# Side-chain preferences of a minibinder against thymidylate kinase

The target, thymidylate kinase from Actinomycetes, has the sequence MALLGIDGGGKSSVAAALREGLEHAGHEVVDASTDVMFERAALGEGHPWESLHHIAEEGWRLYLRQPPAQSAVFTSGLLELTAYCVIRADVVEPALERGAVVLTDSFCLKNVVRTLRQAQFMEGCLREAVDQALRGVRTALSSPVLQPDVGLLLDADPALALRWRRAQRGGLEPGADLSVAGRPGDEAFVELQSALATELREAAGHWGWHVLSVDGRPLAETVSAALSHVREHPGLRGPR

The starting design, a 69-residue minibinder, has the sequence MWSEIWKIILQFYKQSYQFINELKKKNDDDDDDDDEEVLEILKKWIQKIKKKVPEEDKEEYDEEIKEML

Here is the predicted structure of the unmutated complex.
């Protein structure tokens, strides 16, 4: 099962509630979100391939590199896809084989599209090459080997996501605005997240994923709708 | 499964290599130290990923990697 959605849209809260609901229903739940997997790999847990931690470190170093380099930003997106493929093969597949429910709050697409769109806002961008790469990513993630059994898009309003980030204190997370392209701040956050939201809606539509609107309603209503959808899925009523 | 996943990853490494080389052509007189660093990172990760490929498939991937590099 995979969640998808823009930065600041409540994806982590929905993922936590889904995990709790699935565990209460008697499922073993494996959290294969990239952030969780990177943290566990850094502690020597969950994944024997030492380079998973190094993928995360190098990807972030390239993405936030100063001075910025379009090649580095582009390559950081590839490292994210690489990490997802390793997690899918080495963590997700064994968990599915033992009948666990696997949950990820990042289908890789969010970070890859954000990274590639960031590159397009940089001067001298090879725009057509970036667009071709994005189509290639969409094709790769459409493969049955990478597609989840259940996909869910949290379709959040970028302005609402900005307000939620401000309310959480600590400001915008690195790379959630156009700071890599020299345009930091709230307007740049909304611009980048709007472009991302468009890409995610198109992908979810193409894959037939379930879409939940996050438009000013309390997050608890989004959580309830997500839980209701998951409980109706035949494969999630019992262990696999 | 590994075979399918490695084909996906290798295709994107080829695309990244081509993208960086295209940027180098466009920026003929620019400082390309950053692009060379990124190419070395790609070479490093290709070799790490190749270790995951099943033995029966390695010859095919070795040929594709040589053509890319």
């Amino acid at each position: 099962m995979a969640l998808l959605g823009i930065d600041g849209g409540g994806k982590s809260s929905v993922a936590a509630a889904l995990r709790e609901g699935l565990e209460h229903a008697g499922h073993e739940v494996v959290d294969a979100s990239t952030d969780v997997m990177f943290e566990r790999a850094a502690l020597g847990e969950g994944h024997p391939w030492e380079s998973l931690h190094h993928i995360a470190e190098e990807g972030w170093r390239l993405y936030l590199r100063q001075p910025p380099a379009q090649s580095a930003v582009f390559t950081s997106g590839l490292l994210e896809l690489t990490a997802y493929c390793v997690i899918r093969a080495d963590v997700v597949e064994p968990a599915l084989e033992r009948g666990a429910v696997v949950l990820t709050d990042s289908f890789c697409l969010k970070n890859v599209v954000r990274t590639l769109r960031q590159a397009q806002f940089m001067e001298g961008c090879l725009r057509e090459a970036v667009d071709q790469a994005l189509r290639g990513v969409r094709t790769a993630l459409s493969s049955p080997v990478l597609q989840p059994d259940v996909g869910l898009l949290l379709d959040a309003d970028p302005a609402l996501a900005l307000r939620w980030r401000r309310a959480q204190r600590g400001g915008l997370e690195p790379g959630a605005d156009l700071s890599v392209a020299g345009r930091p701040g709230d307007e740049a956050f909304v611009e980048l997240q709007s472009a991302l939201a468009t890409e995610l809606r198109e992908a979810a539509g193409h894959w037939g994923w379930h879409v939940l609107s996050v438009d000013g309603r309390p997050l608890a209503e989004t959580v309830s709708a997500a839980l209701s959808h998951v409980r109706e899925h035949p494969g999630l009523r019992g262990p696999r | 499964m590994w075979s399918e996943i490695w084909k996906i990853i290798l295709q994107f490494y080829k695309q990244s290599y081509q993208f960086i080389n295209e940027l180098k052509k466009k920026n003929d007189d620019d400082d390309d130290d950053d692009d060379e660093e990124v190419l070395e990172i790609l070479k490093k990760w290709i070799q790490k990923i190749k270790k995951k490929v099943p033995e029966e498939d390695k010859e095919e991937y070795d040929e594709e990697i040589k053509e890319m590099l």

The site is largely helical. Binder helix 1 runs along a mostly nonpolar strip, from target Ala89 and Val145 past Leu78 and Phe74 to Leu126, while binder helix 2 meets the charged target residues Glu58, Arg61, Arg65 and Asp90. Residues named below belong to the binder up to position 52 and to the target from position 54 onward. All structures are modelled, and every effect on binding comes from computation rather than experiment.

## The body of helix 1 and its neighbours

The first candidate changes binder Ile9 to Thr and Leu42 to Gly; the original residues rest against target Cys85 and Thr75, respectively. Predicted binding gets worse. Thr9 only grazes Leu78, Gly42 makes no lasting contact, and binder Tyr13 loses its hydrogen bond to Thr82. Reduced nonpolar contact is a likely cause, and glycine may also destabilize helix 2.

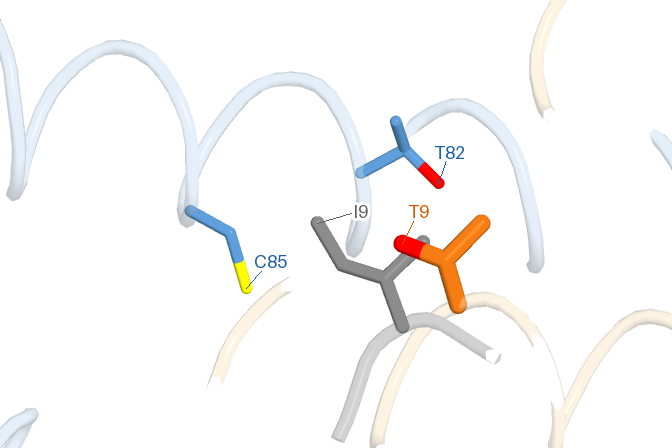
Ile9 to Thr near target Thr82 and Cys85, with the old side chain gray, the new one orange and target residues blue. The close-ups each come from a single predicted structure, whose polar contacts are dashed; some don't hold up in repeat predictions, and the text doesn't count them.

Next come Tyr13 to Arg and Ser16 to Arg. Tyr13 touches target Leu78 and hydrogen-bonds to Thr82, while Ser16 lies against Phe74. The computed effect is strongly unfavorable. The binder can no longer be placed reliably, probably because this nonpolar stretch accommodates long, charged side chains poorly.

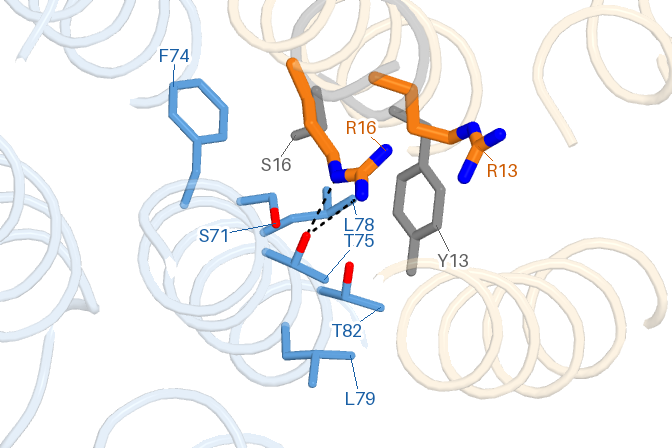
Tyr13 to Arg and Ser16 to Arg, with target Phe74, Leu78 and Thr82.

Another candidate combines Phe19 to Tyr with Leu23 to Gln. Both original residues contact target Gln70 and Leu126, and Phe19 also meets Phe74, Ala129 and Val130. The edited binder is predicted to bind more avidly. Tyr19 keeps the ring's contacts and hydrogen-bonds to Gln70 and the Leu126 backbone, while Gln23 bonds to the Gly124 backbone. These polar links plausibly anchor the helix, and both edits are carried forward.

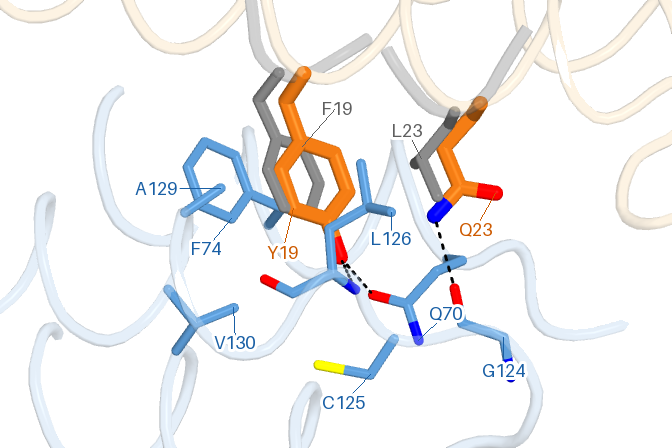
Phe19 to Tyr and Leu23 to Gln, with target Gln70, Phe74, Gly124 and Leu126.

## The flank of helix 1 and the amino terminus

Gln15 to Ser is paired with Lys52 to Thr. Gln15 skims target Phe74, Leu78, Gln132 and Ala133, and Lys52 forms a salt bridge with Asp90. What the pair produces is weaker modelled binding. Ser15 remains marginal and Thr52 has no stable partner, so the lost salt bridge is the likelier explanation.

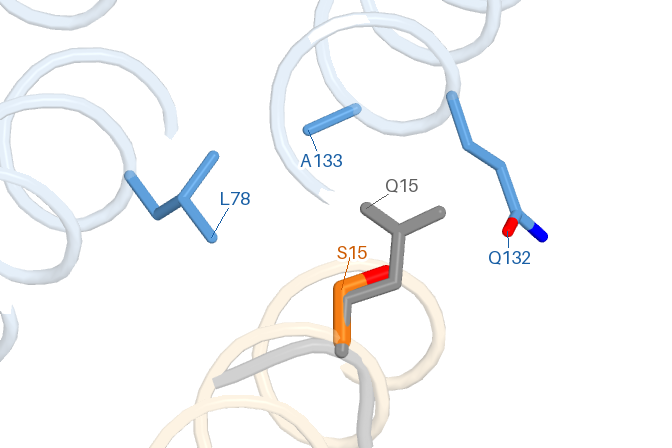
Gln15 to Ser, with target Leu78, Gln132 and Ala133.

The following edits are Met1 to Asn, Ile5 to Leu and Tyr19 to Ile. Met1 covers target Arg88, Ala89, Glu93 and Val145, Ile5 meets Cys85 and Ala89, and Tyr19 bonds to Gln70 and Leu126. Predicted affinity holds roughly steady, and the edits are not kept. The binder shifts: Asn1 only brushes Val145, Leu5 meets Cys85 and Leu146, and Ile19 lies against Cys125 and Leu126 without hydrogen bonds. New contacts from binder Trp2 and Trp6 may offset the losses.

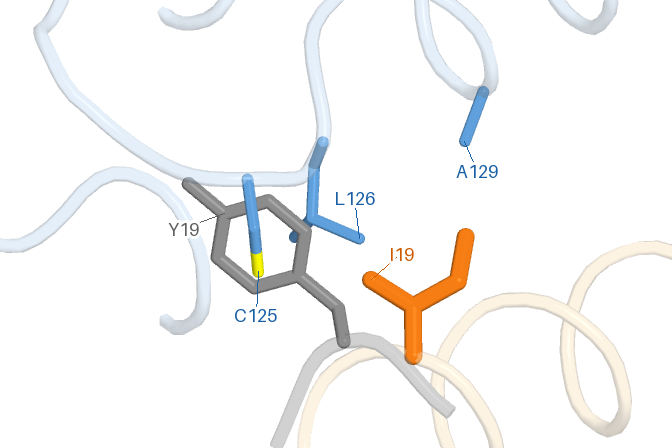
Tyr19 to Ile near target Cys125, Leu126 and Ala129, with the old binder laid onto the new pose.

Gln15 to Glu, Glu22 to Met and Asp35 to Gln alter residues that, respectively, skim the target around Ala133, touch Leu126 and hydrogen-bond to Ser71. In the model, this candidate about matches the best design so far, which stands. All the new side chains make only glancing contact, and Gln23 loses its bond to Gly124, suggesting that these peripheral interactions contribute little.

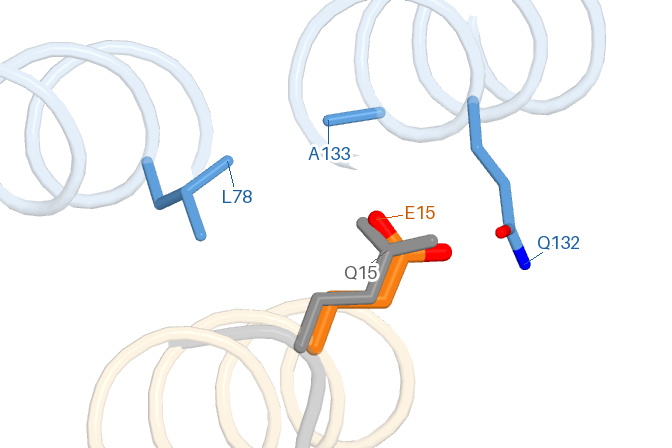
Gln15 to Glu, with target Leu78, Gln132 and Ala133.

Ile5 to Tyr and Glu37 to Tyr replace a contact with target Cys85 and Ala89 and a salt bridge to Arg65. Computed binding worsens. The pose moves, leaving Tyr5 against Leu146, Tyr37 against Leu62 and Arg65, and Met1 away from Ala89 and Glu93. The ring may be too bulky for position 5, although the missing charge pair could also matter.

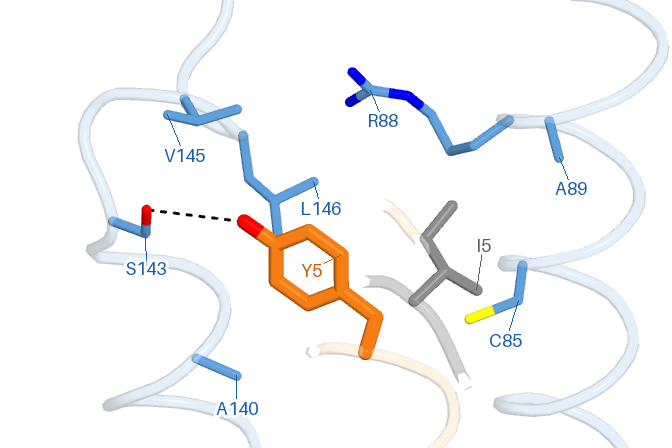
Ile5 to Tyr, with target Cys85, Ala89, Val145 and Leu146.

The next candidate carries Ile5 to Leu, Gln15 to Tyr and Ile20 to Thr. Ile5 touches target Cys85 and Ala89, whereas Gln15 merely brushes the patch around Ala133, and Ile20 brushes Ser71 and Thr75. The predicted effect is favorable. Leu5 additionally reaches Val145 and Leu146, Tyr15 settles against Phe74, Gln132 and Ala133, and Thr20 meets Ser71. Fuller surface coverage probably explains the gain, though no edit is isolated. All three are kept.

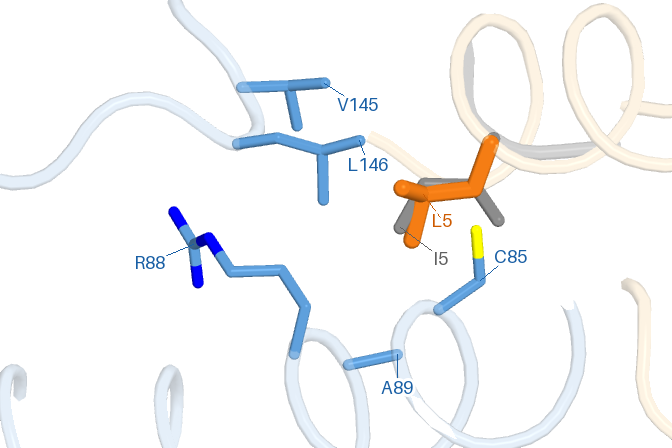
Ile5 to Leu, with target Cys85, Ala89, Val145 and Leu146.

## The rim of the interface

Met1 to Ile, Asp34 to Gln and Ile41 to Tyr are made together. Met1 covers the patch around target Ala89, Asp34 pairs with Arg65, and Ile41 touches Glu58 and Leu62. The binder is expected to bind less avidly. Ile1 and Tyr41 retain their predecessors' partners, Gln34 trades the salt bridge for a hydrogen bond to the Pro67 backbone, and binder Trp45 leaves His54. These modest changes do not clearly explain the decline.

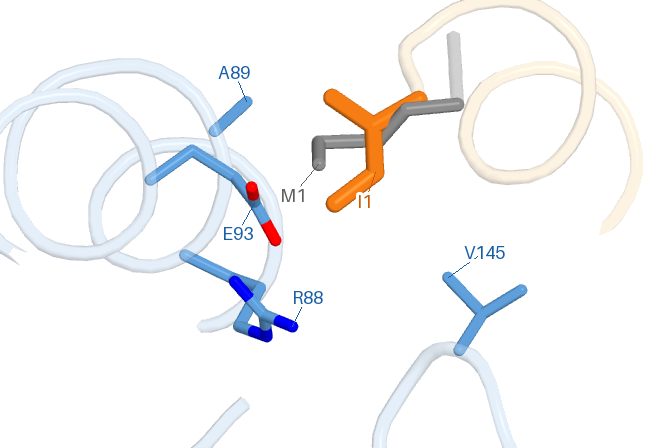
Met1 to Ile, with target Arg88, Ala89, Glu93 and Val145.

Tyr15 to Gln, Tyr19 to Phe and Val38 to Ala come next. Tyr15 covers target Phe74, Gln132 and Ala133, Tyr19 bonds to Gln70 and Leu126, and Val38 sits against Ser71, Ala72 and Thr75. The result is weaker predicted binding. Gln15 retains only Ala133, Phe19 lacks the hydrogen bonds, and Ala38 scarcely reaches the target. Each loss could contribute.

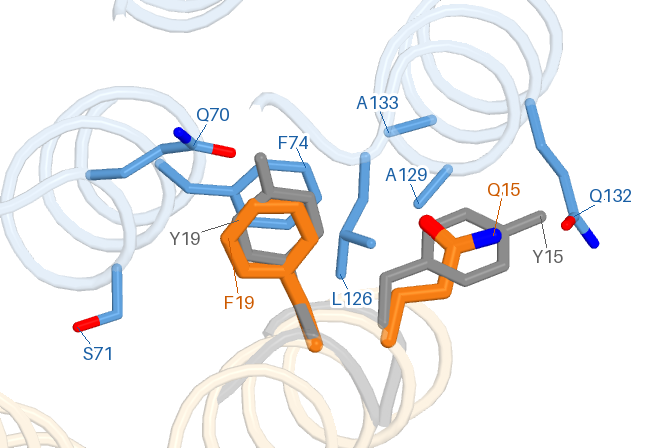
Tyr19 to Phe and Tyr15 to Gln, with target Gln70, Phe74, Leu126 and Ala133.

Glu4 to Gln and Asp34 to Thr neutralize one residue touching target Val145 and another paired with Arg65. Computed affinity stays about level, and neither edit is adopted. Gln4 still meets Val145, and Thr34 hydrogen-bonds to Arg65. Binder Asp32 now forms a salt bridge with that arginine, which may compensate.

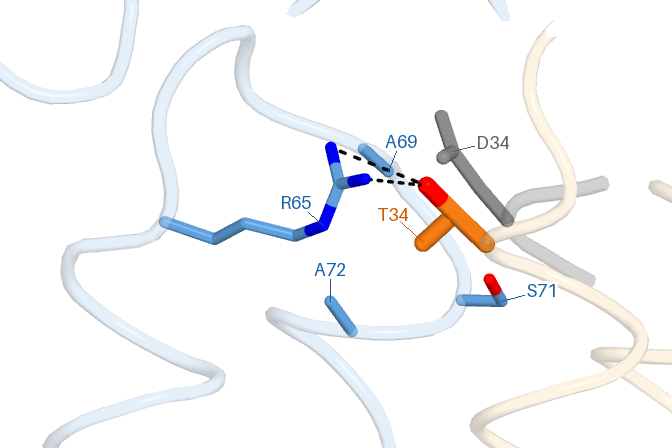
Asp34 to Thr, with target Arg65, Ala69 and Ser71.

In Glu4 to Ser and Lys52 to His, the glutamate being replaced touches target Val145, while the lysine touches Val86 and pairs with Asp90. This candidate is predicted to fall far below the best design so far. The binder shifts, Ser4 only grazes Ala140, and Met1 leaves Arg88, Ala89 and Glu93. His52, shorter and mostly uncharged, forms no salt bridge. Together with the Thr52 result, this suggests that the lysine helps secure the pose.

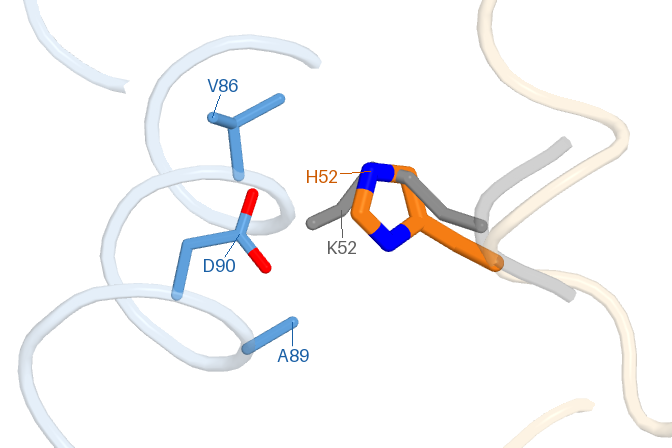
Lys52 to His near target Val86, Ala89 and Asp90, with the old binder laid onto the new pose.

## The central face and its margins

A further candidate carries Phe12 to Met, Asp34 to Val and Trp45 to Ile. Phe12 spans target Leu78, Leu81, Gly136, Val137 and Ala140; Asp34 pairs with Arg65; Trp45 contacts His54, Ile55 and Leu79 and hydrogen-bonds to Glu58. Modelled binding stays about where it was, and the edits are set aside. Met12 keeps Leu78, Leu81 and Val137, Val34 touches Arg65 and Ala69, and Ile45 keeps Ile55 and Leu79. Nonpolar contact apparently suffices here, even though salt bridges from binder Glu37 and Lys44 also lapse.

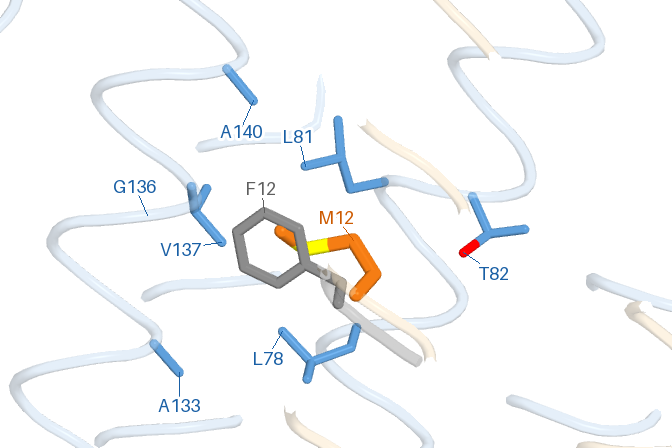
Phe12 to Met, with target Leu78, Leu81, Val137 and Ala140.

Met1 to Gly and Glu37 to Arg replace the side chain covering target Ala89 and the one paired with Arg61 and Arg65. The computed effect is unfavorable. Arg37 lies beside the like-charged Arg61, and in the shifted pose Gly1 makes only faint contact while Leu5 loses Ala89 and Val145. Repulsion and the lost terminal side chain are both plausible causes.

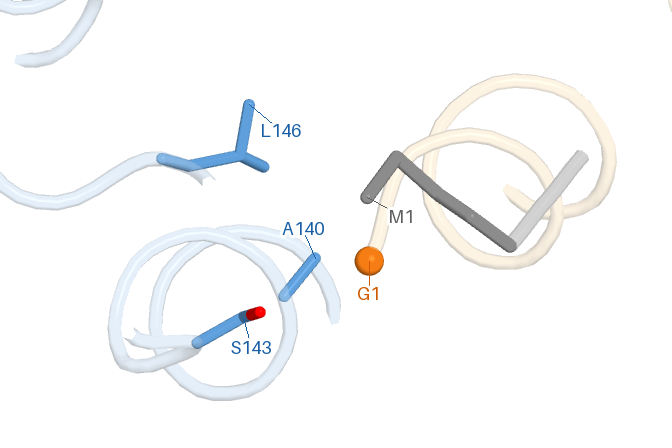
Met1 to Gly near target Ala140, Ser143 and Leu146, with the old binder laid onto the new pose.

Ser16 to Phe accompanies Trp45 to Ile. Ser16 sits against target Phe74 and Thr75, and Trp45 spans His54, Ile55, Glu58 and Leu79. The binder is predicted to bind far less avidly. Phe16 contacts Ser71, Phe74, Thr75 and Leu78, but Ile45 keeps only Leu79, and contacts near the binder's amino terminus are lost. Since Ile45 is tolerated in another combination, suspicion falls on Phe16, which may wedge the surfaces apart.

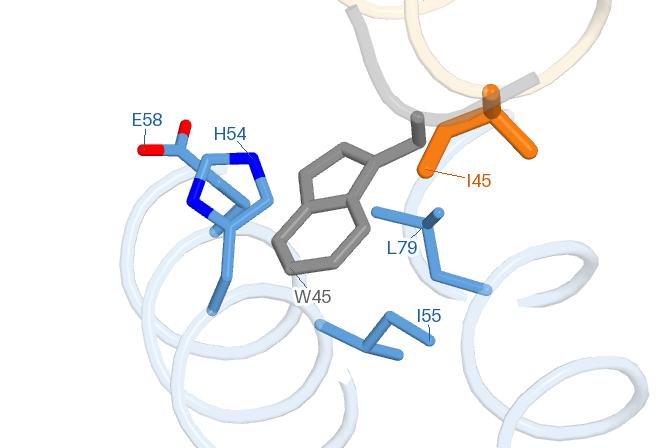
Trp45 to Ile, with target His54, Ile55, Glu58 and Leu79.

Phe12 to Met, Tyr13 to Glu and Lys26 to Ala affect residues that, respectively, bridge target Leu78 and Ala140, touch Thr82 and graze Leu126. They produce much weaker computed binding. Met12 holds only Leu78 and Leu81, while Glu13 and Ala26 find no stable partners. Given the earlier tolerance of Met12 and the marginal contact of Lys26, placing a charge at position 13 is the likeliest cause.

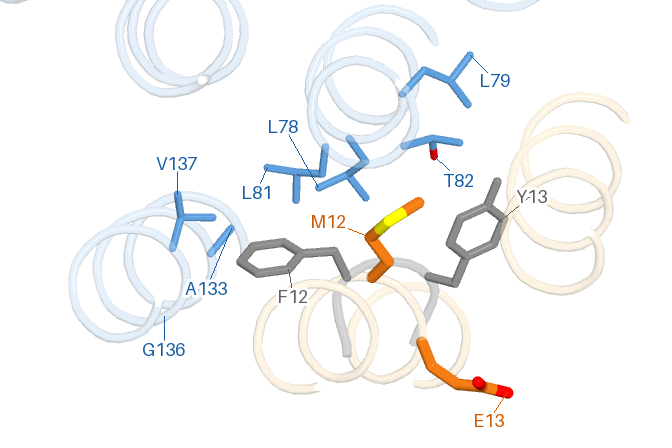
Phe12 to Met and Tyr13 to Glu, with target Leu78, Leu81 and Thr82.

Tyr13 to Leu is combined with Gln23 to Leu. Tyr13 rests against target Thr82, and Gln23 touches Gln70 and bonds to the Gly124 backbone. Predicted affinity rises, and both edits are kept. Leu13 lightly touches Leu79 and Thr82, while Leu23 regains its original contacts with Gln70, Ser71 and Leu126. Binder Trp2 and Ser16 gain hydrogen bonds to Asp90 and Thr75, so the helix may be better seated. The result also hints that the earlier gain owes more to Tyr19 than to Gln23.

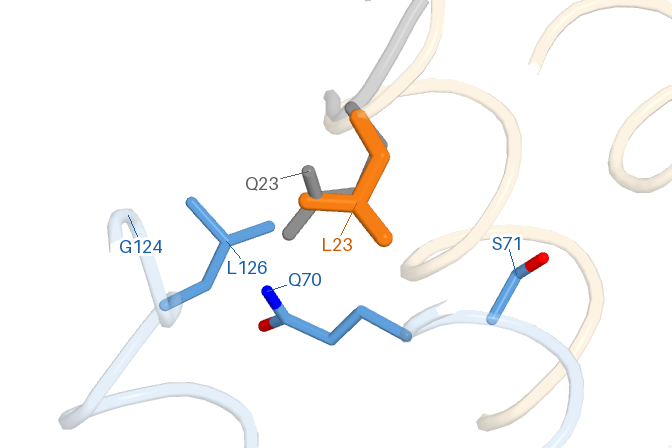
Gln23 to Leu, with target Gln70, Ser71, Gly124 and Leu126.

## The interface as a whole

This last candidate is the best overall, with a confidently modelled interface and much stronger predicted binding than the start. It retains Ile5 to Leu, Tyr13 to Leu, Gln15 to Tyr, Phe19 to Tyr and Ile20 to Thr.

Its sequence is MWSELWKIILQFLKYSYQYTNELKKKNDDDDDDDDEEVLEILKKWIQKIKKKVPEEDKEEYDEEIKEML

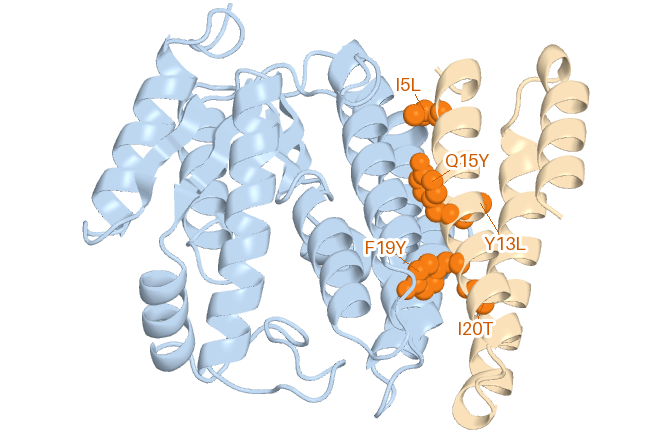
The final complex, with the target pale blue, the binder pale orange and side chains that differ from the start as orange spheres.

Because the edits come in groups, individual preferences remain inferences. The predictions favor a largely nonpolar face on helix 1: Met1 and Leu5 near target Ala89 and Val145, Ile9 against Cys85, a large hydrophobic residue at position 12 over Leu78 and Leu81, and leucines at 13 and 23. Tyrosine suits position 15, covering Phe74 and Ala133, and position 19, where it combines ring contacts with hydrogen bonds to Gln70 and the Leu126 backbone. Small polar residues suit positions 16 and 20.

On helix 2, the predictions favor Lys52 opposite target Asp90, an acidic residue at 37 near Arg61 and Arg65, and hydrophobic bulk at 38 and 45, while position 34 is more permissive. They disfavor charge at 13, bulk at 16, a ring at 5, positive charge at 37, and glycine at 1 or 42.